# Designing a nanobody against a bacterial methyltransferase

The target is a bacterial class I SAM-dependent methyltransferase.

Target sequence: MSVIFDLQRMPLPDQSIDMVICNHVLEHVEDDRIAMAEILRVLKPGAAALLQAPIAAHEAETIEDPSVTDPAEREQRFGQDDHVRLYGQDYASRLRNAGFDLDCVKWTEQPELFGGAPERYGLNPEEILFLGKKPREAV

Starting nanobody, numbered sequentially along the chain: QVQLVESGGGLVQVGGSLRLSCVVSGSISKLDDMGWYRQAPGKRREMVADIYNRGSTQYAGSVKGRFTISRDNAKKTSYLQMNNVKPEDTGVYYCRLDDYKVYWGQGTQVTVSS

Every structure and every change in binding you will hear about is computed, and none is measured.

## CDR2 and CDR3

We begin with N53T/R54Y/D99E. The binder's Asn53 hydrogen-bonds to target Asp103 and the Leu102 backbone, its Arg54 forms a salt bridge with Asp103, and its Asp99 grazes the target. The predicted effect on binding is severely detrimental. No reliable pose emerges. Losing both partners of Asp103 is a plausible cause, though we cannot separate the substitutions.

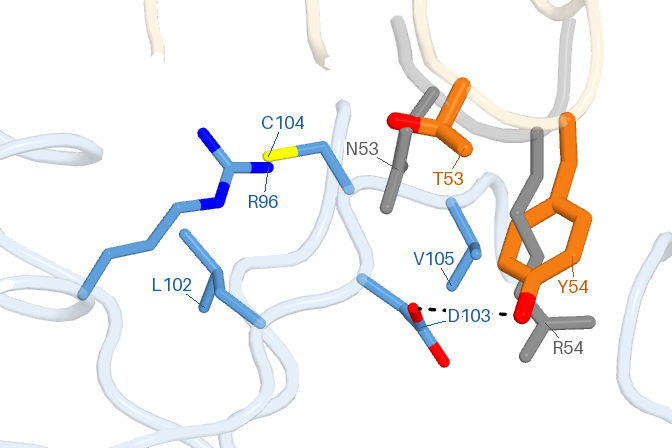
R54Y and N53T near target Leu102 and Asp103, with old side chains gray, new ones orange and target residues blue. Here and below, any dashes link polar atoms that lie close in one sampled model; some don't hold up in repeat predictions, and the text doesn't count them.

Next is S56T, at a serine that hydrogen-bonds to target Glu109. We flag it as probably neutral for predicted affinity. Threonine keeps that bond and adds packing against Val105 and Lys106, apparently to little effect. The starting design remains the parent, the best so far and the base for each new mutant.

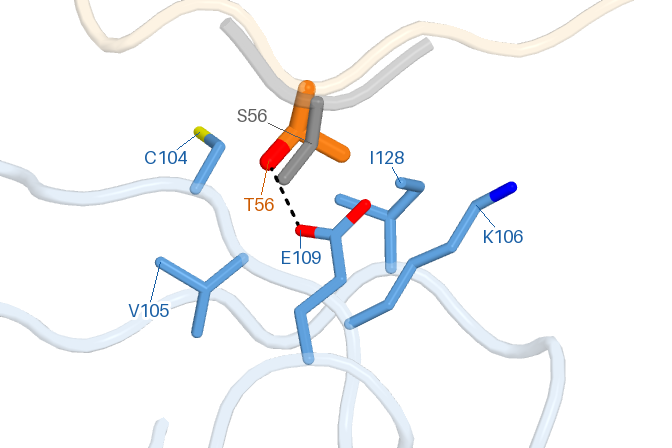
S56T beside target Val105, Lys106 and Glu109.

Now take S56T/Y100G/V102L. Ser56 bonds to Glu109 as before, while in CDR3 Tyr100 lies against target Arg96, its backbone bonding to Ser93 and Asn97, and Val102 touches Asp90. The model predicts tighter binding, and this becomes the parent.

Thr56 now bonds to the target's Cys104 backbone, Gly100 keeps the backbone bond to Asn97, and the new leucine reaches Glu61 as well as Asp90. Since S56T alone did little, the CDR3 pair probably matters, perhaps through a more adaptable backbone and a longer reach.

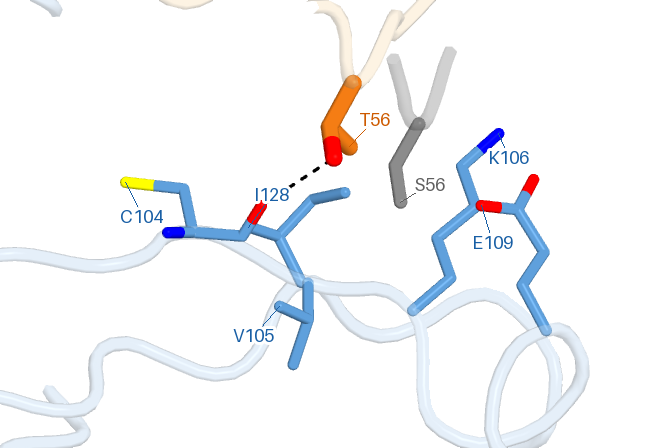
S56T with target Cys104, Val105 and Lys106.

## CDR1 and the target's central contacts

L31N replaces a CDR1 leucine that has no lasting contact with the target. Its computed effect is unfavorable, so the parent stays. Yet Asn31 hydrogen-bonds to target Arg96, Asp101 and the Leu102 backbone. Meanwhile, the binder's Asp32 loses its packing on Arg96, and Gly100 its bond to Asn97. New bonds may not repay what they displace.

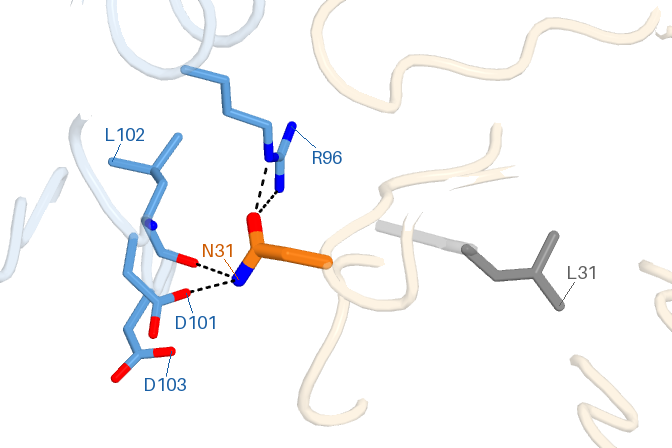
L31N near target Arg96, Asp101 and Leu102, with the old binder laid onto the new pose.

D50A shortens a CDR2 aspartate that just brushes target Gln89. The prediction flags a possible loss of affinity, and we drop it. Alanine makes no stable contact, and the binder's Tyr37 comes off Ala60. Perhaps this spot needs a polar group that reaches the glutamine.

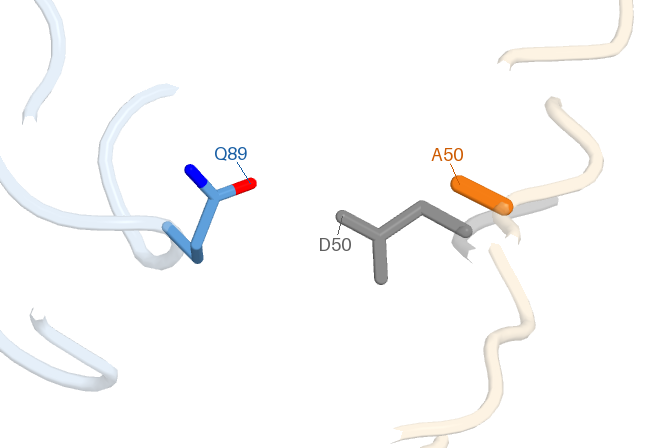
D50A opposite target Gln89.

S29K changes a CDR1 serine that sits clear of the target. Modelled binding is about equivalent, and the parent stands. The lysine finds no partner either, which would explain the indifference.

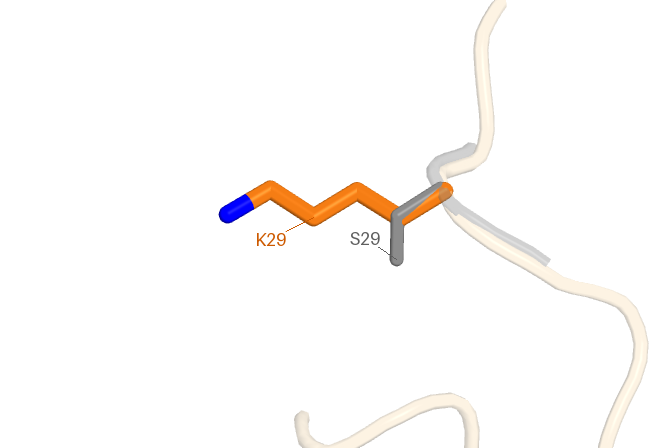
S29K, with no target residue close enough to be drawn.

Y52E replaces the CDR2 ring that rests on target Ala92, Cys104 and Ile128. The predicted effect is strongly detrimental, and the mutant is discarded. The model cannot place it with confidence. That patch is nonpolar, so glutamate probably both sacrifices packing and brings a charge where nothing compensates for it.

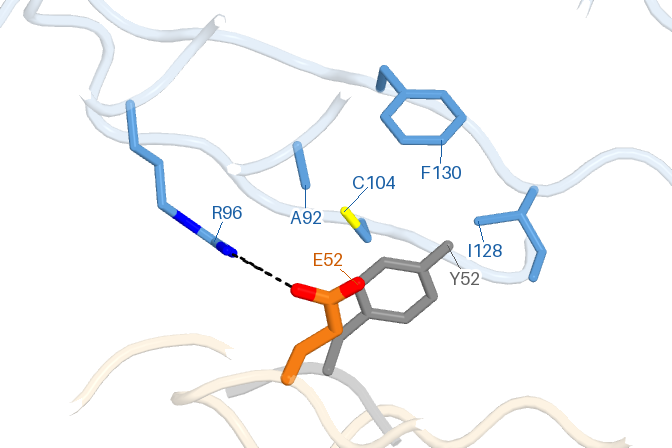
Y52E against target Ala92, Cys104 and Ile128.

## CDR1 and CDR3 along the target's Arg96 helix

K30R/L31N/D99Q changes binder residues that have no persistent target contacts in the parent. Here the flag is for a large predicted loss, so nothing carries forward. Asn31 only skims target Arg96, the other new residues make no steady contact, and Asp32 loses its packing. These small shifts do not explain so large a drop.

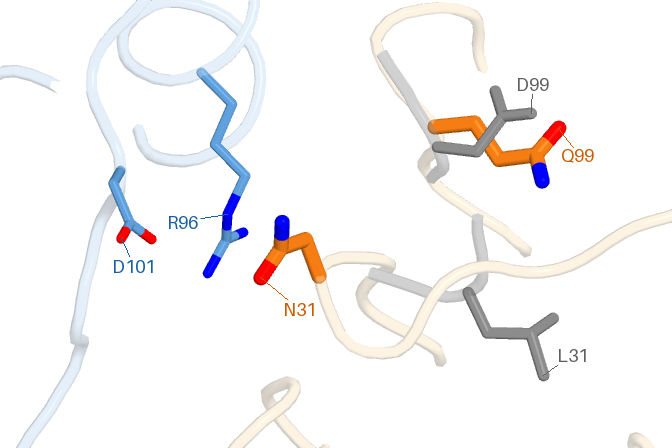
L31N and D99Q near target Arg96 and Asp101, with the old binder laid onto the new pose.

L31N/D99Q/K101D repeats two of those substitutions and reverses the charge of binder Lys101, which lightly touches target Ser93. It gives looser predicted binding than the parent, which we keep. The new aspartate merely grazes Ser93 and Asn97, and Asn31 is again marginal. Asp32 once more leaves target Arg96, a possible cost shared by each Asn31 mutant so far.

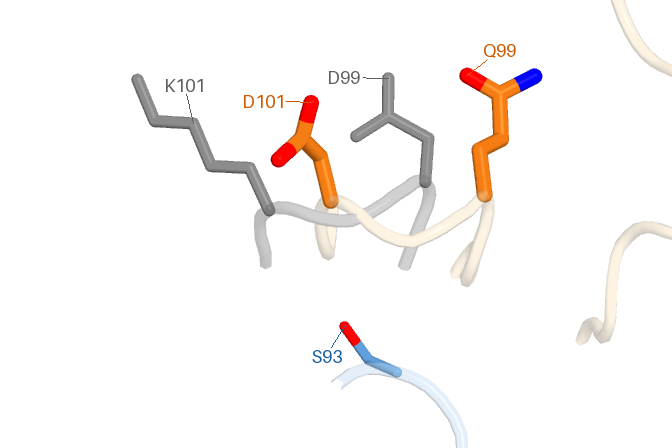
K101D and D99Q near target Ser93.

In D32E/G100R/L102E, the outgoing aspartate packs against target Arg96, the glycine bonds to Asn97 through its backbone, and the leucine covers Glu61 and Asp90. The computed effect is detrimental, and the parent is unchanged. Glu32 gains a salt bridge to Arg96, but Arg100 loses the backbone bond, and Glu102 sits against acidic Asp90. That lost bond and the like charges may outweigh the bridge.

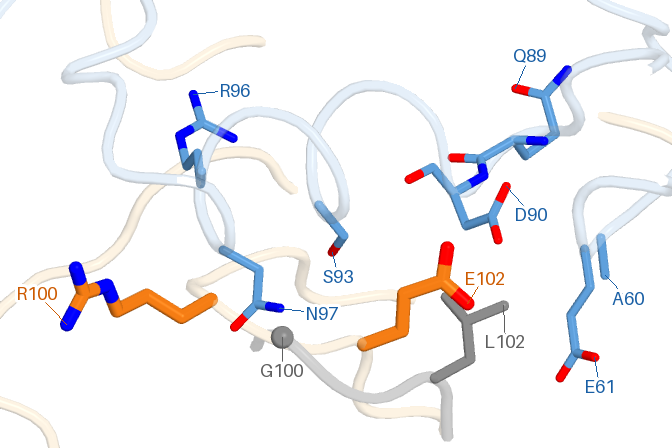
L102E and G100R facing target Asp90, Ser93, Arg96 and Asn97.

## CDR2 at the target's Gln89

D50N returns to the binder aspartate at the edge of target Gln89. We flag a possible gain in predicted affinity, and this is the new parent. Asparagine still touches Gln89 only lightly, but the binder's own Arg96 now packs against that glutamine. Removing charge cannot be the whole story, because alanine fared worse. A neutral, polar group of aspartate's size seems to suit the site.

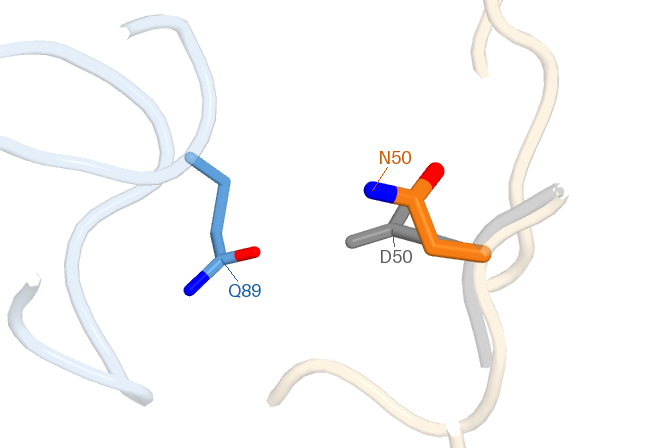
D50N opposite target Gln89.

## The target's Arg96 and the neighboring strand

K30R/L31N/D32Y alters two CDR1 residues without steady contacts, along with the aspartate lying against target Arg96. Predicted binding roughly matches the parent's, so we do not adopt it. Asn31 bonds to target Arg96, Asp101 and the Leu102 backbone, while Tyr32 hardly engages. The binder's Asn53 loses a bond to Arg96 and Tyr52 leaves Ala92, so gains and losses may cancel.

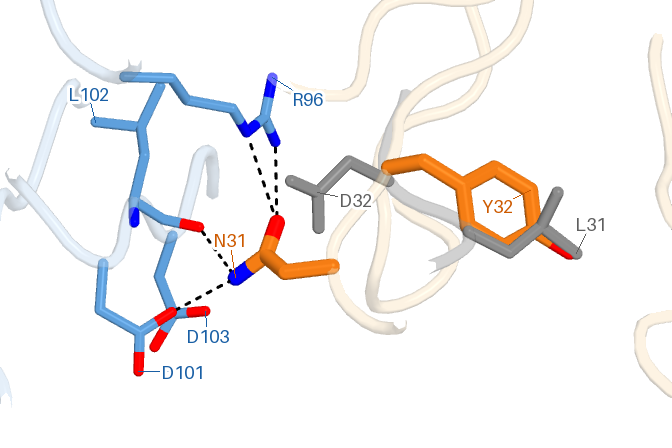
L31N and D32Y near target Arg96, Asp101 and Leu102, with the old binder laid onto the new pose.

D32E/Y52V/R54N changes the binder's contact with target Arg96, its ring on the nonpolar patch and its salt bridge to Asp103. The modelled effect is very unfavorable, and we discard it. There is no trustworthy pose. Glu32 appeared earlier with a pose intact, so suspicion falls on the loss of Tyr52, Arg54 or both.

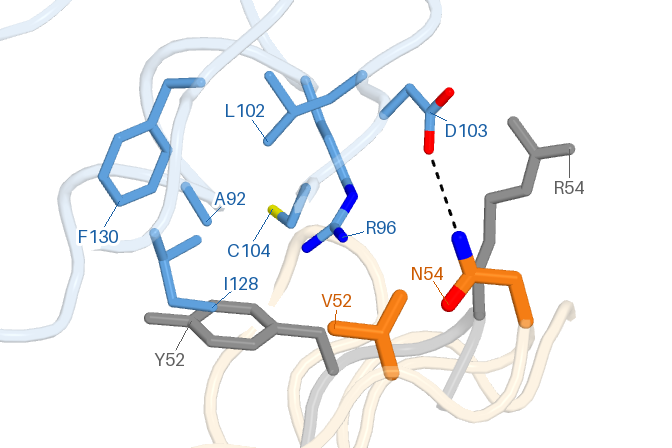
Y52V and R54N near target Asp103, Cys104 and Ile128.

With D32S/T56V/G100S, we again replace the aspartate on target Arg96, plus the threonine bonded to the Cys104 backbone and a glycine now just brushing Ser93 and Asn97. The prediction flags an affinity loss, and the parent stays. Ser100 gains a backbone bond to Ser93, but Ser32 scarcely reaches Arg96. Valine keeps packing on Val105 and Lys106 without the hydrogen bond, so the missing hydroxyl may be part of the cost.

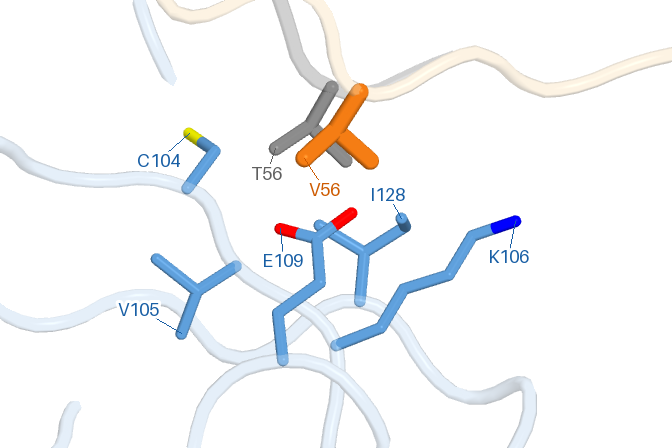
T56V beside target Cys104, Val105 and Lys106.

Now consider D32Y alone, replacing that same aspartate against target Arg96. It produces looser predicted binding and is set aside. Tyrosine still packs on the arginine, but offers it no negative charge. Elsewhere, Tyr52 leaves Ala92 and the binder's Arg96 leaves Gln89, and either could contribute.

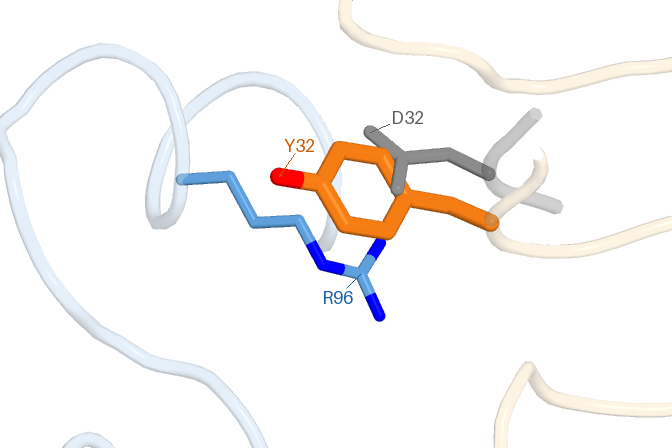
D32Y against target Arg96.

L31N/D32Y/D99Q pairs that change at the Arg96 contact with substitutions at Leu31 and Asp99, neither of which holds the target. The predicted effect is favorable, and we have a new parent. Asn31 bonds to target Arg96, Asp101 and the Leu102 backbone, while Tyr32 and Gln99 only skim Arg96. Elsewhere, Thr56 trades its Cys104 bond for one to Glu109.

Notice that L31N and D32Y each lowered predicted binding alone. Asn31 may be better accommodated once Asp32 is gone. But K30R/L31N/D32Y made the same Asn31 bonds without a gain, so the credit belongs to the whole combination.

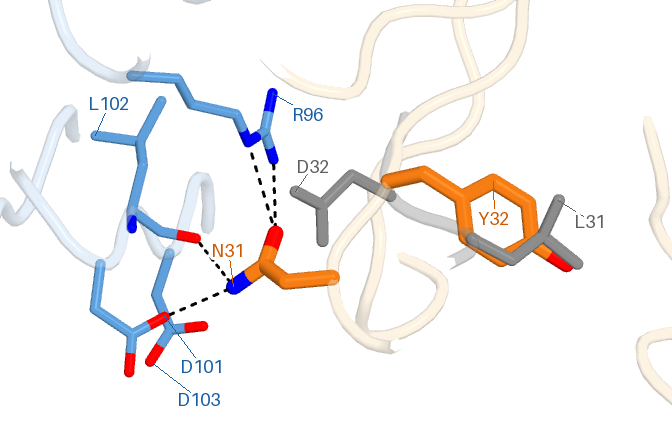
L31N and D32Y by target Arg96, Asp101 and Leu102, with the old binder laid onto the new pose.

Y32W enlarges the binder ring that now grazes target Arg96. The model flags no real change in affinity, so we keep tyrosine. Tryptophan is just as peripheral, which suggests that the extra surface goes unused.

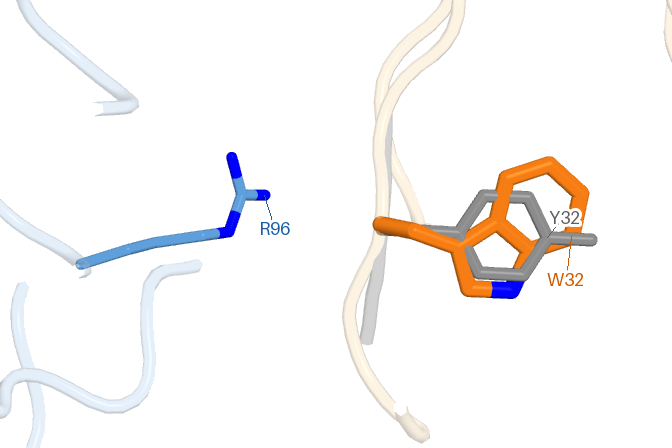
Y32W near target Arg96.

## Across CDR2

In N50Q/T56M/T57W, the outgoing Asn50 now hydrogen-bonds to target Gln89, Thr56 bonds to Glu109, and Thr57 brushes Lys106 and Ile128. Computed binding is looser than the parent's. Gln50 keeps its bond, whereas Met56 packs without one. Trp57 hardly touches Ile128, and the binder's Gln58 loses its packing there. The lost hydroxyl at 56 or the bulk at 57 could be responsible.

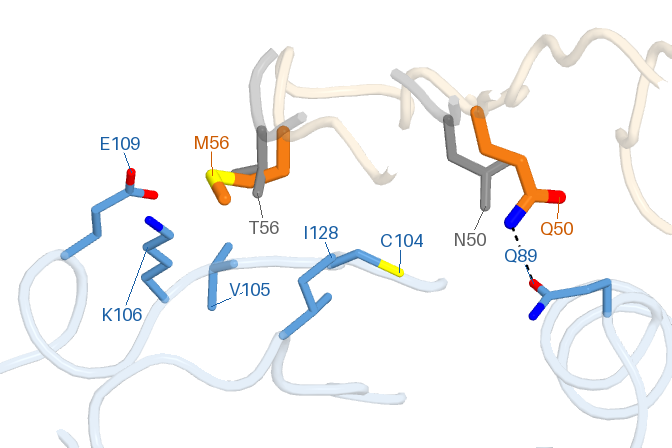
T56M and N50Q with target Gln89, Val105, Lys106 and Glu109.

## What this target wants

The best design overall carries L31N/D32Y/D50N/S56T/D99Q/Y100G/V102L. It is predicted to bind far better than the starting nanobody, with moderate confidence in the modelled interface.

Final sequence: QVQLVESGGGLVQVGGSLRLSCVVSGSISKNYDMGWYRQAPGKRREMVANIYNRGTTQYAGSVKGRFTISRDNAKKTSYLQMNNVKPEDTGVYYCRLDQGKLYWGQGTQVTVSS

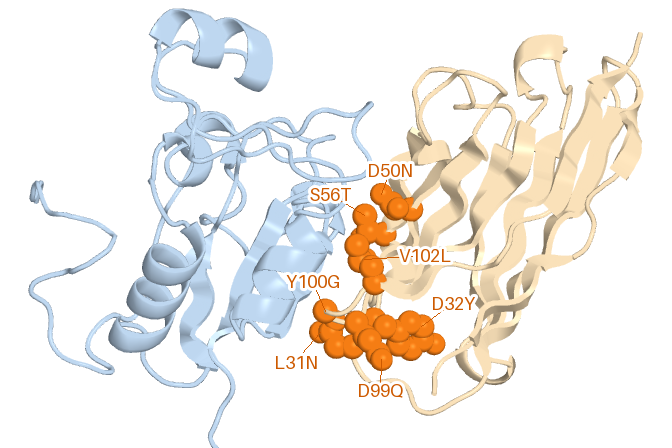
The final complex, with the target pale blue, the binder pale orange and side chains that differ from the start as orange spheres.

The predictions favor a binder with an aromatic ring at 52, over target Cys104 and Ile128, and an arginine at 54, paired with Asp103. They favor a small neutral amide at 50, facing Gln89, and a hydroxyl at 56, near Glu109. In the final model, binder Asp33 and Asp98 form salt bridges with target Arg96, and framework Arg44 forms one with Glu59, although none of these was varied.

Other preferences rest on combinations. Asn31 is favored together with Tyr32 and Gln99, and tryptophan serves about as well at 32. Gly100 and Leu102 arrive together in CDR3, where the glycine's backbone bonds to target Ser93 and Asn97.

The predictions argue against a charge on the nonpolar patch and against alanine at 50. More tentatively, they discourage giving up Arg54, removing the hydroxyl at 56 or placing an acid beside target Asp90. Around target Arg96, they favor judging substitutions together, because a new hydrogen bond may come at the expense of a neighbor's contact.